# A helical minibinder against a Bacillota single-stranded DNA-binding protein

Target, single-stranded DNA-binding protein: MNTIVLMGRLARDPETKLTSTQKGQTKVSRFPLVVKRNRTSKAFVVMITAYGNNAEFVEKYLEKGIKIALSGELVISQIKDEQTGTASYYTEVIMDNVEFAEAKTKKEESDGFQPAEKRKIPFDIPEELEQEMPFR

Starting binder, 65 residues: GEEEEEEEVRFQAGNLMFFLREYGPEIFKNREELEDFKRRVRRAQRSGDLEELERLMEEFIRRMQ

The site is a face of β-strands with adjoining loops. Target P32, V34, F44, V45, M47 and Y90 offer a largely nonpolar surface, bordered by target R12, R30 and R37. The starting binder has three helices and meets this face with the first and third. All the structures and binding effects described here come from computation rather than experiment. Each trial modifies the baseline, meaning the best design so far, and all substitutions are in the binder.

## The outer surface and helix 3

Trial 1 makes R10Q, E32R and G48N, and computed binding is essentially unchanged. These positions, in helix 1, helix 2 and a loop, have no consistent contact with the target before or after, which probably explains why changes of charge are tolerated. The starting design remains the baseline.

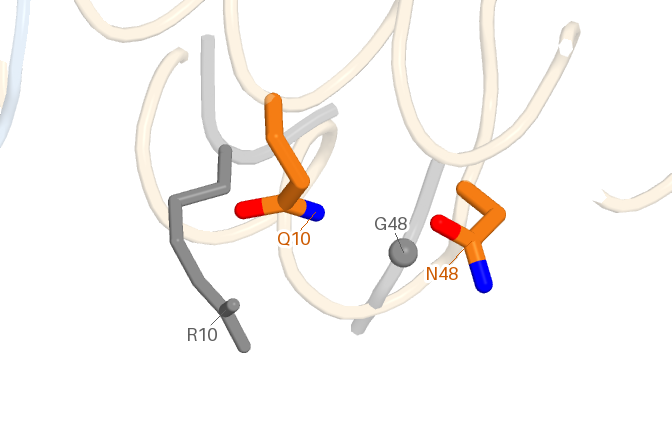
R10Q and G48N, with old side chains gray and new ones orange; target residues, blue in close-ups, are too distant to appear here. Only one of the repeated predictions is pictured each time, with dashes for its possible hydrogen bonds; a bond that most other predictions lack is treated as absent in the text.

In trial 2, R42I, I61V and R63Q send computed binding down. In the baseline, binder I61 rests against target V34, A43 and F44, while binder R63 grazes target R12 and binder R42 has no lasting partner. Valine may be too short to fill the isoleucine's place, but the variant cannot be positioned reliably, so this is only an inference.

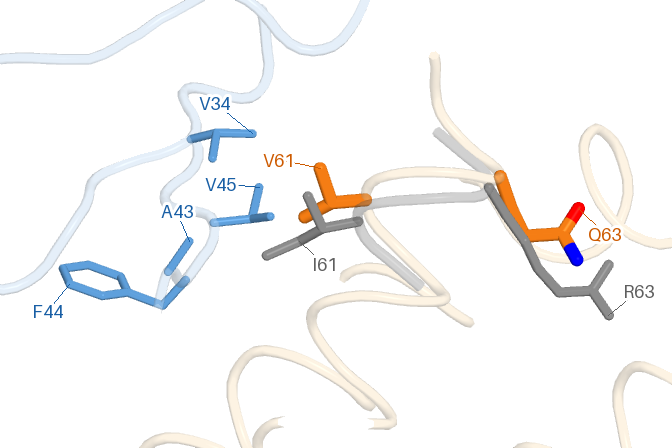
I61V and R63Q, shown with target V34, A43, F44 and V45.

## Helix 1 and the central strands

Trial 3 combines F18D, R21M and Y23E, which are predicted to destabilize the complex severely. Binder F18 normally covers target M47 and Y90, binder Y23 lies against target R12, P32 and M47, and binder R21 leans on target I79. No dependable arrangement emerges. Replacing rings with carboxylates probably both removes packing and puts charge against nonpolar surface.

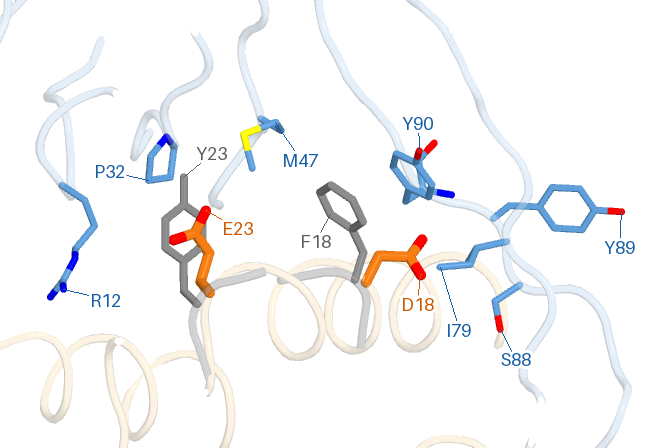
F18D and Y23E laid onto the baseline pose, with target R12, P32, M47, I79 and Y90.

Computed binding also goes down in trial 4, with G14Y, F18L and E54W. Binder G14 sits close to target S88, Y89 and Y90, where a tyrosine might not fit. Leucine removes the ring at binder position 18, and tryptophan cannot keep binder E54's salt bridge to target R37. The variant's placement is uncertain, and any of these could be responsible.

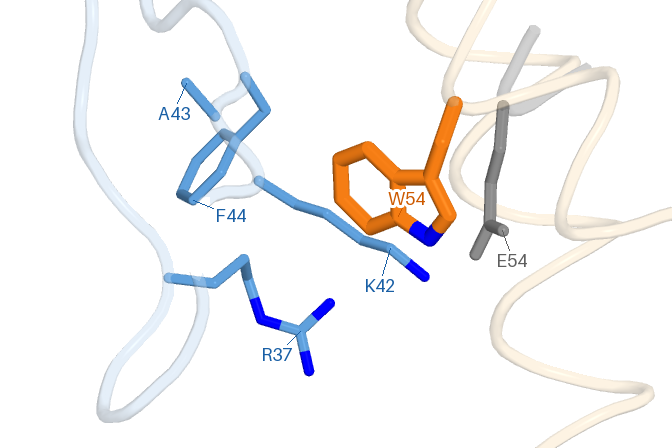
E54W beside target R37, K42, A43 and F44.

Trial 5 introduces F18V, E26V and Q65W, a set predicted to destabilize the complex. Besides shrinking binder F18, it removes the charge that pairs binder E26 with target R12. It also puts a bulky ring at the binder's C-terminus, where Q65 touches target A11 and makes a backbone hydrogen bond to target K64. The model is too uncertain to show new contacts.

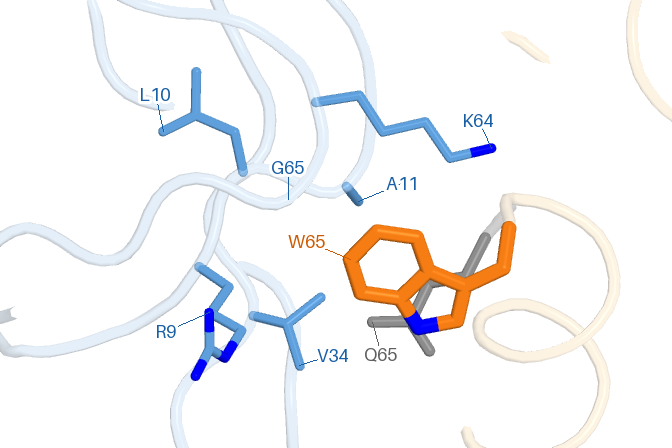
Q65W among target R9, L10, A11, V34, K64 and G65.

With G14E, F18L and F19Q in trial 6, computed binding goes down sharply. Binder F19 ordinarily sits at the heart of the site, on target P32, V45, V46 and M47. A glutamine there would probably bury an amide with few partners, and a glutamate at binder position 14 may add crowding, although no trustworthy structure confirms either idea.

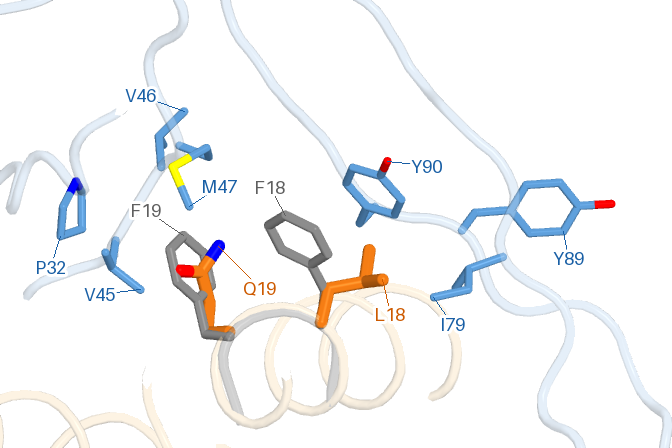
F19Q and F18L superposed on the baseline pose, with target P32, V45, V46, M47 and Y90.

## Where helices 1 and 3 meet the target

Trial 7 makes Q12T, F18V and M57Y, leaving computed binding about level. Binder position 12 stays out of contact, and valine at 18 keeps target Y90 but loses target M47. Tyrosine at 57 still lies on target F44 and now hydrogen-bonds to the backbone of target V45. Elsewhere, binder N15 gains hydrogen bonds to target Y89 and T91, while binder E54 loses its salt bridge. Gains may offset losses, so the ring at 18 is dispensable in at least this setting. The baseline stays.

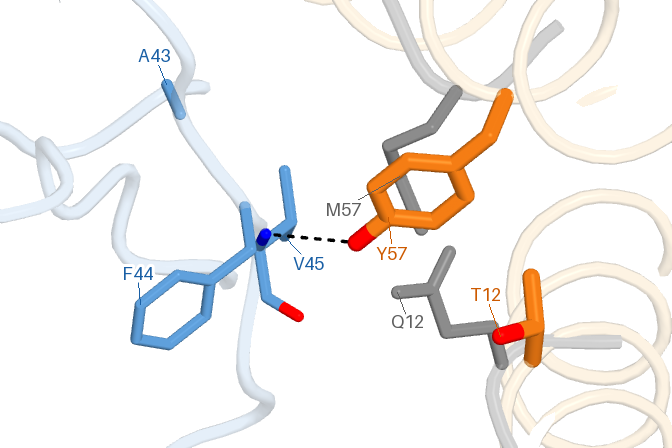
M57Y and Q12T, shown with target A43, F44 and V45.

F19M, E26W and I61Y, in trial 8, are predicted to destabilize the complex greatly. They alter the binder's nonpolar contacts around target V45 and F44 and remove the acid facing target R12. Tyrosine may be too large for the isoleucine's niche, but without a credible bound structure the causes cannot be separated.

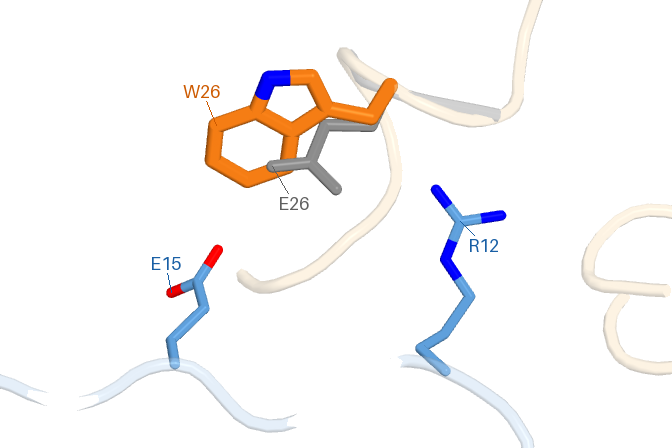
E26W placed on the baseline pose, near target R12 and E15.

Trial 9 brings E6R, R10Q and M64L, and computed binding goes up. Binder positions 6 and 10 make no persistent contact. Leucine at 64 does what methionine did, nestling against target A11, R12 and P32 with a backbone hydrogen bond to that arginine. Binder N15 gains a backbone hydrogen bond with target Y89, while binder M57 slips off target V45. The less flexible leucine may cost less to hold in place, but the contacts do not clearly explain the gain. All three substitutions enter the baseline.

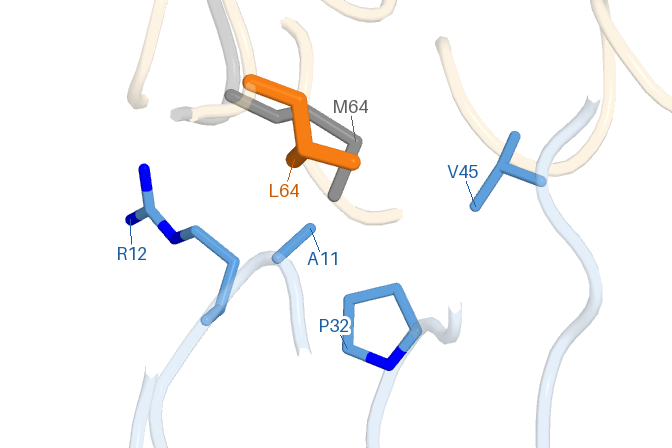
M64L against target A11, R12, P32 and V45.

In trial 10, F18L, E26A and L64A drive computed binding far down. The alanines cannot reproduce binder E26's salt bridge to target R12 or much of binder L64's packing beside it, and the ring that lay on target M47, I79 and Y90 is gone too. The variant finds no convincing position, plausibly because several supports are trimmed at once.

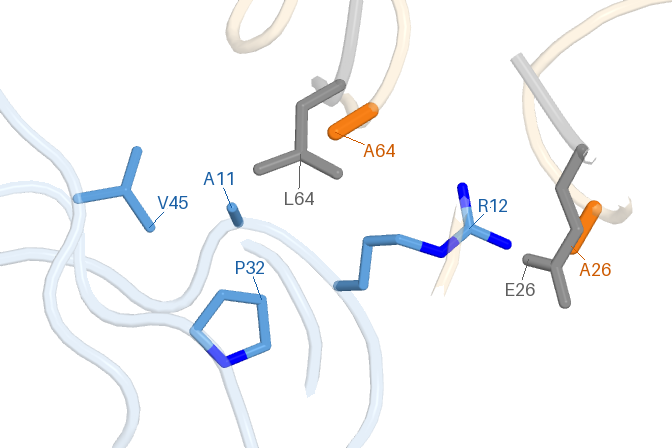
L64A and E26A, with target A11, R12, P32 and V45.

## The edge around target I79 and the binder's periphery

Trial 11 makes M17F, N30S and F60L, together predicted to stabilize the complex substantially. Binder M17 had no regular partner, whereas phenylalanine lays its ring on target I79, a good nonpolar match. Binder S30 stays clear of the target, and position 60 still only brushes target V45. Binder R42 now packs against target D81 and Q83, and binder F11 against target T91, though binder L64 loses some packing. The new ring is a likely contributor but is not tested alone. This variant becomes the baseline.

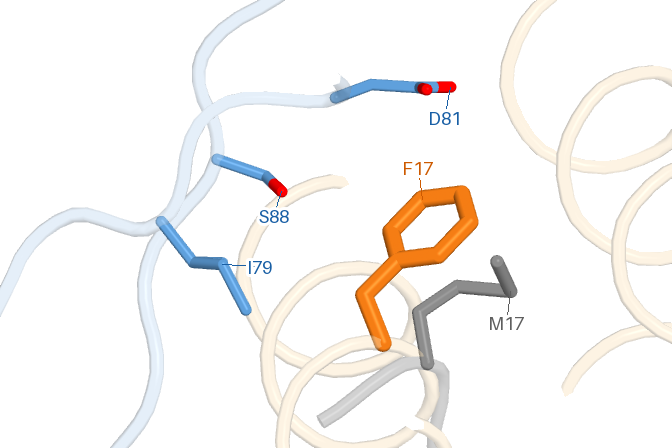
M17F beside target I79, D81 and S88.

Computed binding goes down steeply with trial 12's F17M, F18L and R42E. Methionine at binder position 17 lets go of target I79, and leucine at 18 keeps target Y90 but not M47. Binder R42 had a salt bridge to target D81 and a hydrogen bond to target Q83. Glutamate makes neither, as expected of an acid near another acid.

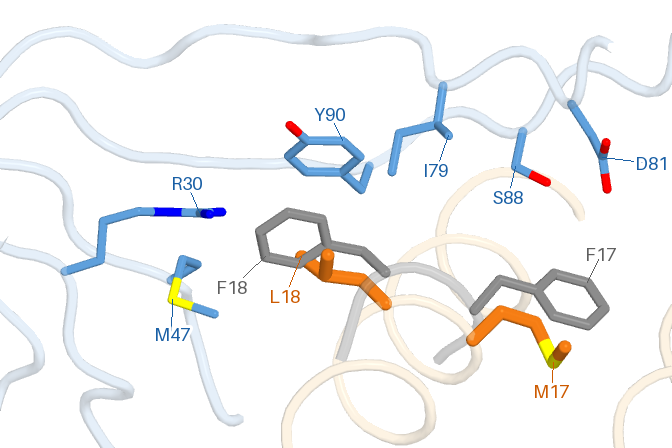
F18L and F17M, with target M47, I79, D81, S88 and Y90.

Trial 13, with E5R, F17L and F19M, is predicted to destabilize the complex. Binder position 5 remains out of contact. Leucine at 17 only skims target I79 and S88, while methionine at 19 holds target V45, V46 and M47 but loses P32. Both replacements are hydrophobic, which suggests that the breadth of a ring matters as well.

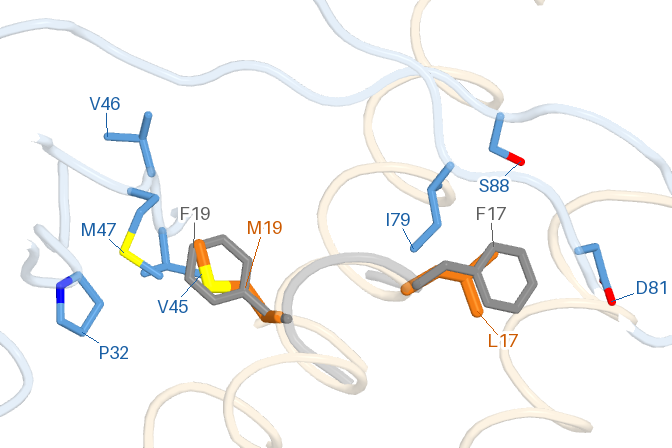
F19M and F17L, with target P32, V45, V46, M47 and I79.

Q12I, K29P and R39N make up trial 14, and computed binding goes up. None of the old side chains engages the target consistently, and of the new ones only binder N39 comes near, glancing off target Q83. Binder F11 shifts from target I76, Y89 and T91 onto target F44. Binder N15 also meets that ring and adds a hydrogen bond to target T91. Proline might stiffen the loop after helix 1, but direct contacts leave the cause open. All three substitutions are carried forward.

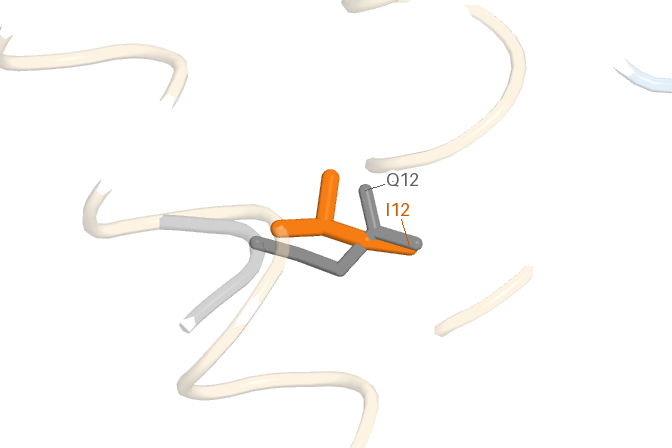
Q12I, with no target residue near enough to draw.

Trial 15 makes F17M, N39R and G48R, and computed binding goes down. Methionine at binder position 17 retains only a faint touch on target I79 and D81, and neither arginine finds a stable partner. A new hydrogen bond from binder R21 to the backbone of target K80 apparently does not compensate. The result again fits a preference for a ring at 17.

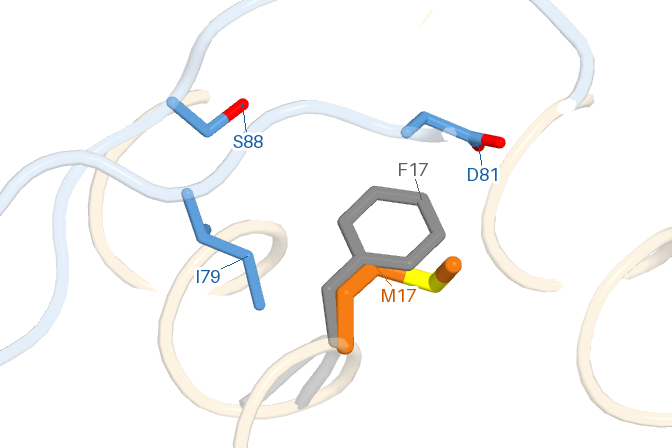
F17M near target I79, D81 and S88.

In trial 16, F17Y, F18Q and E54D are predicted to destabilize the complex strongly. Binder Y17 keeps target I79 and adds target S88, and binder D54 preserves the salt bridges to target R37 and K42. The clearest loss is at binder position 18, where glutamine reaches target Y90 but not M47. Since valine also lost that contact in trial 7 without a net cost, glutamine's polarity may be the problem, though the other substitutions could contribute.

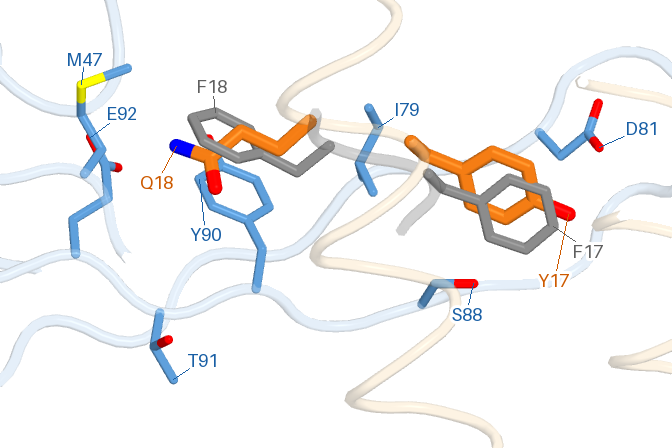
F18Q and F17Y, with target M47, I79, S88 and Y90.

## The interface as a whole

The best design comes from trial 14 and carries E6R, R10Q, Q12I, M17F, K29P, N30S, R39N, F60L and M64L. Its computed binding is far above that of the start, and its interface is modelled with confidence.

Final binder: GEEEEREEVQFIAGNLFFFLREYGPEIFPSREELEDFKNRVRRAQRSGDLEELERLMEELIRRLQ

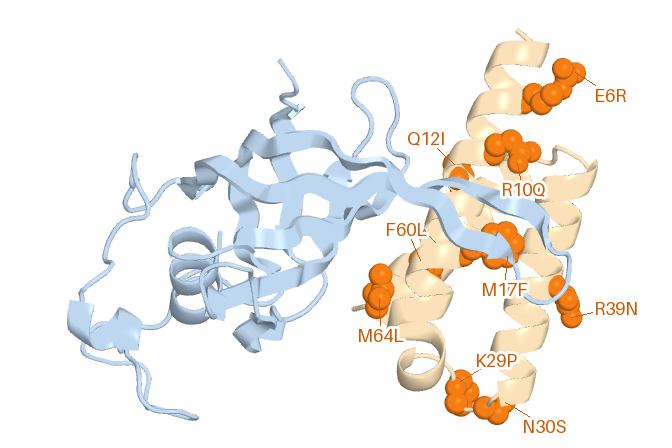
The final complex, with the target pale blue, the binder pale orange and side chains that differ from the start as orange spheres.

The predictions favor an aromatic face on helix 1: binder F17 on target I79, F18 on target M47 and Y90, F19 on the patch around target V45, and Y23 on target R12, P32 and M47. Binder F11 and N15 cover target F44, with the asparagine also hydrogen-bonding to target T91. From helix 3, the nonpolar binder residues M57, I61 and L64 extend the packing across target V34, F44 and V45.

Around this core, the favored designs carry complementary charges. Binder E22 pairs with target R30, E26 with target R12, E8 and E54 with target R37, and R42 with target D81. The predictions generally disfavor combinations that shrink the central side chains, make them polar, or remove the bordering salt bridges, although valine at binder position 18 is tolerated in one setting. Because the substitutions always come in groups, these preferences are firmer for the pattern than for any single position.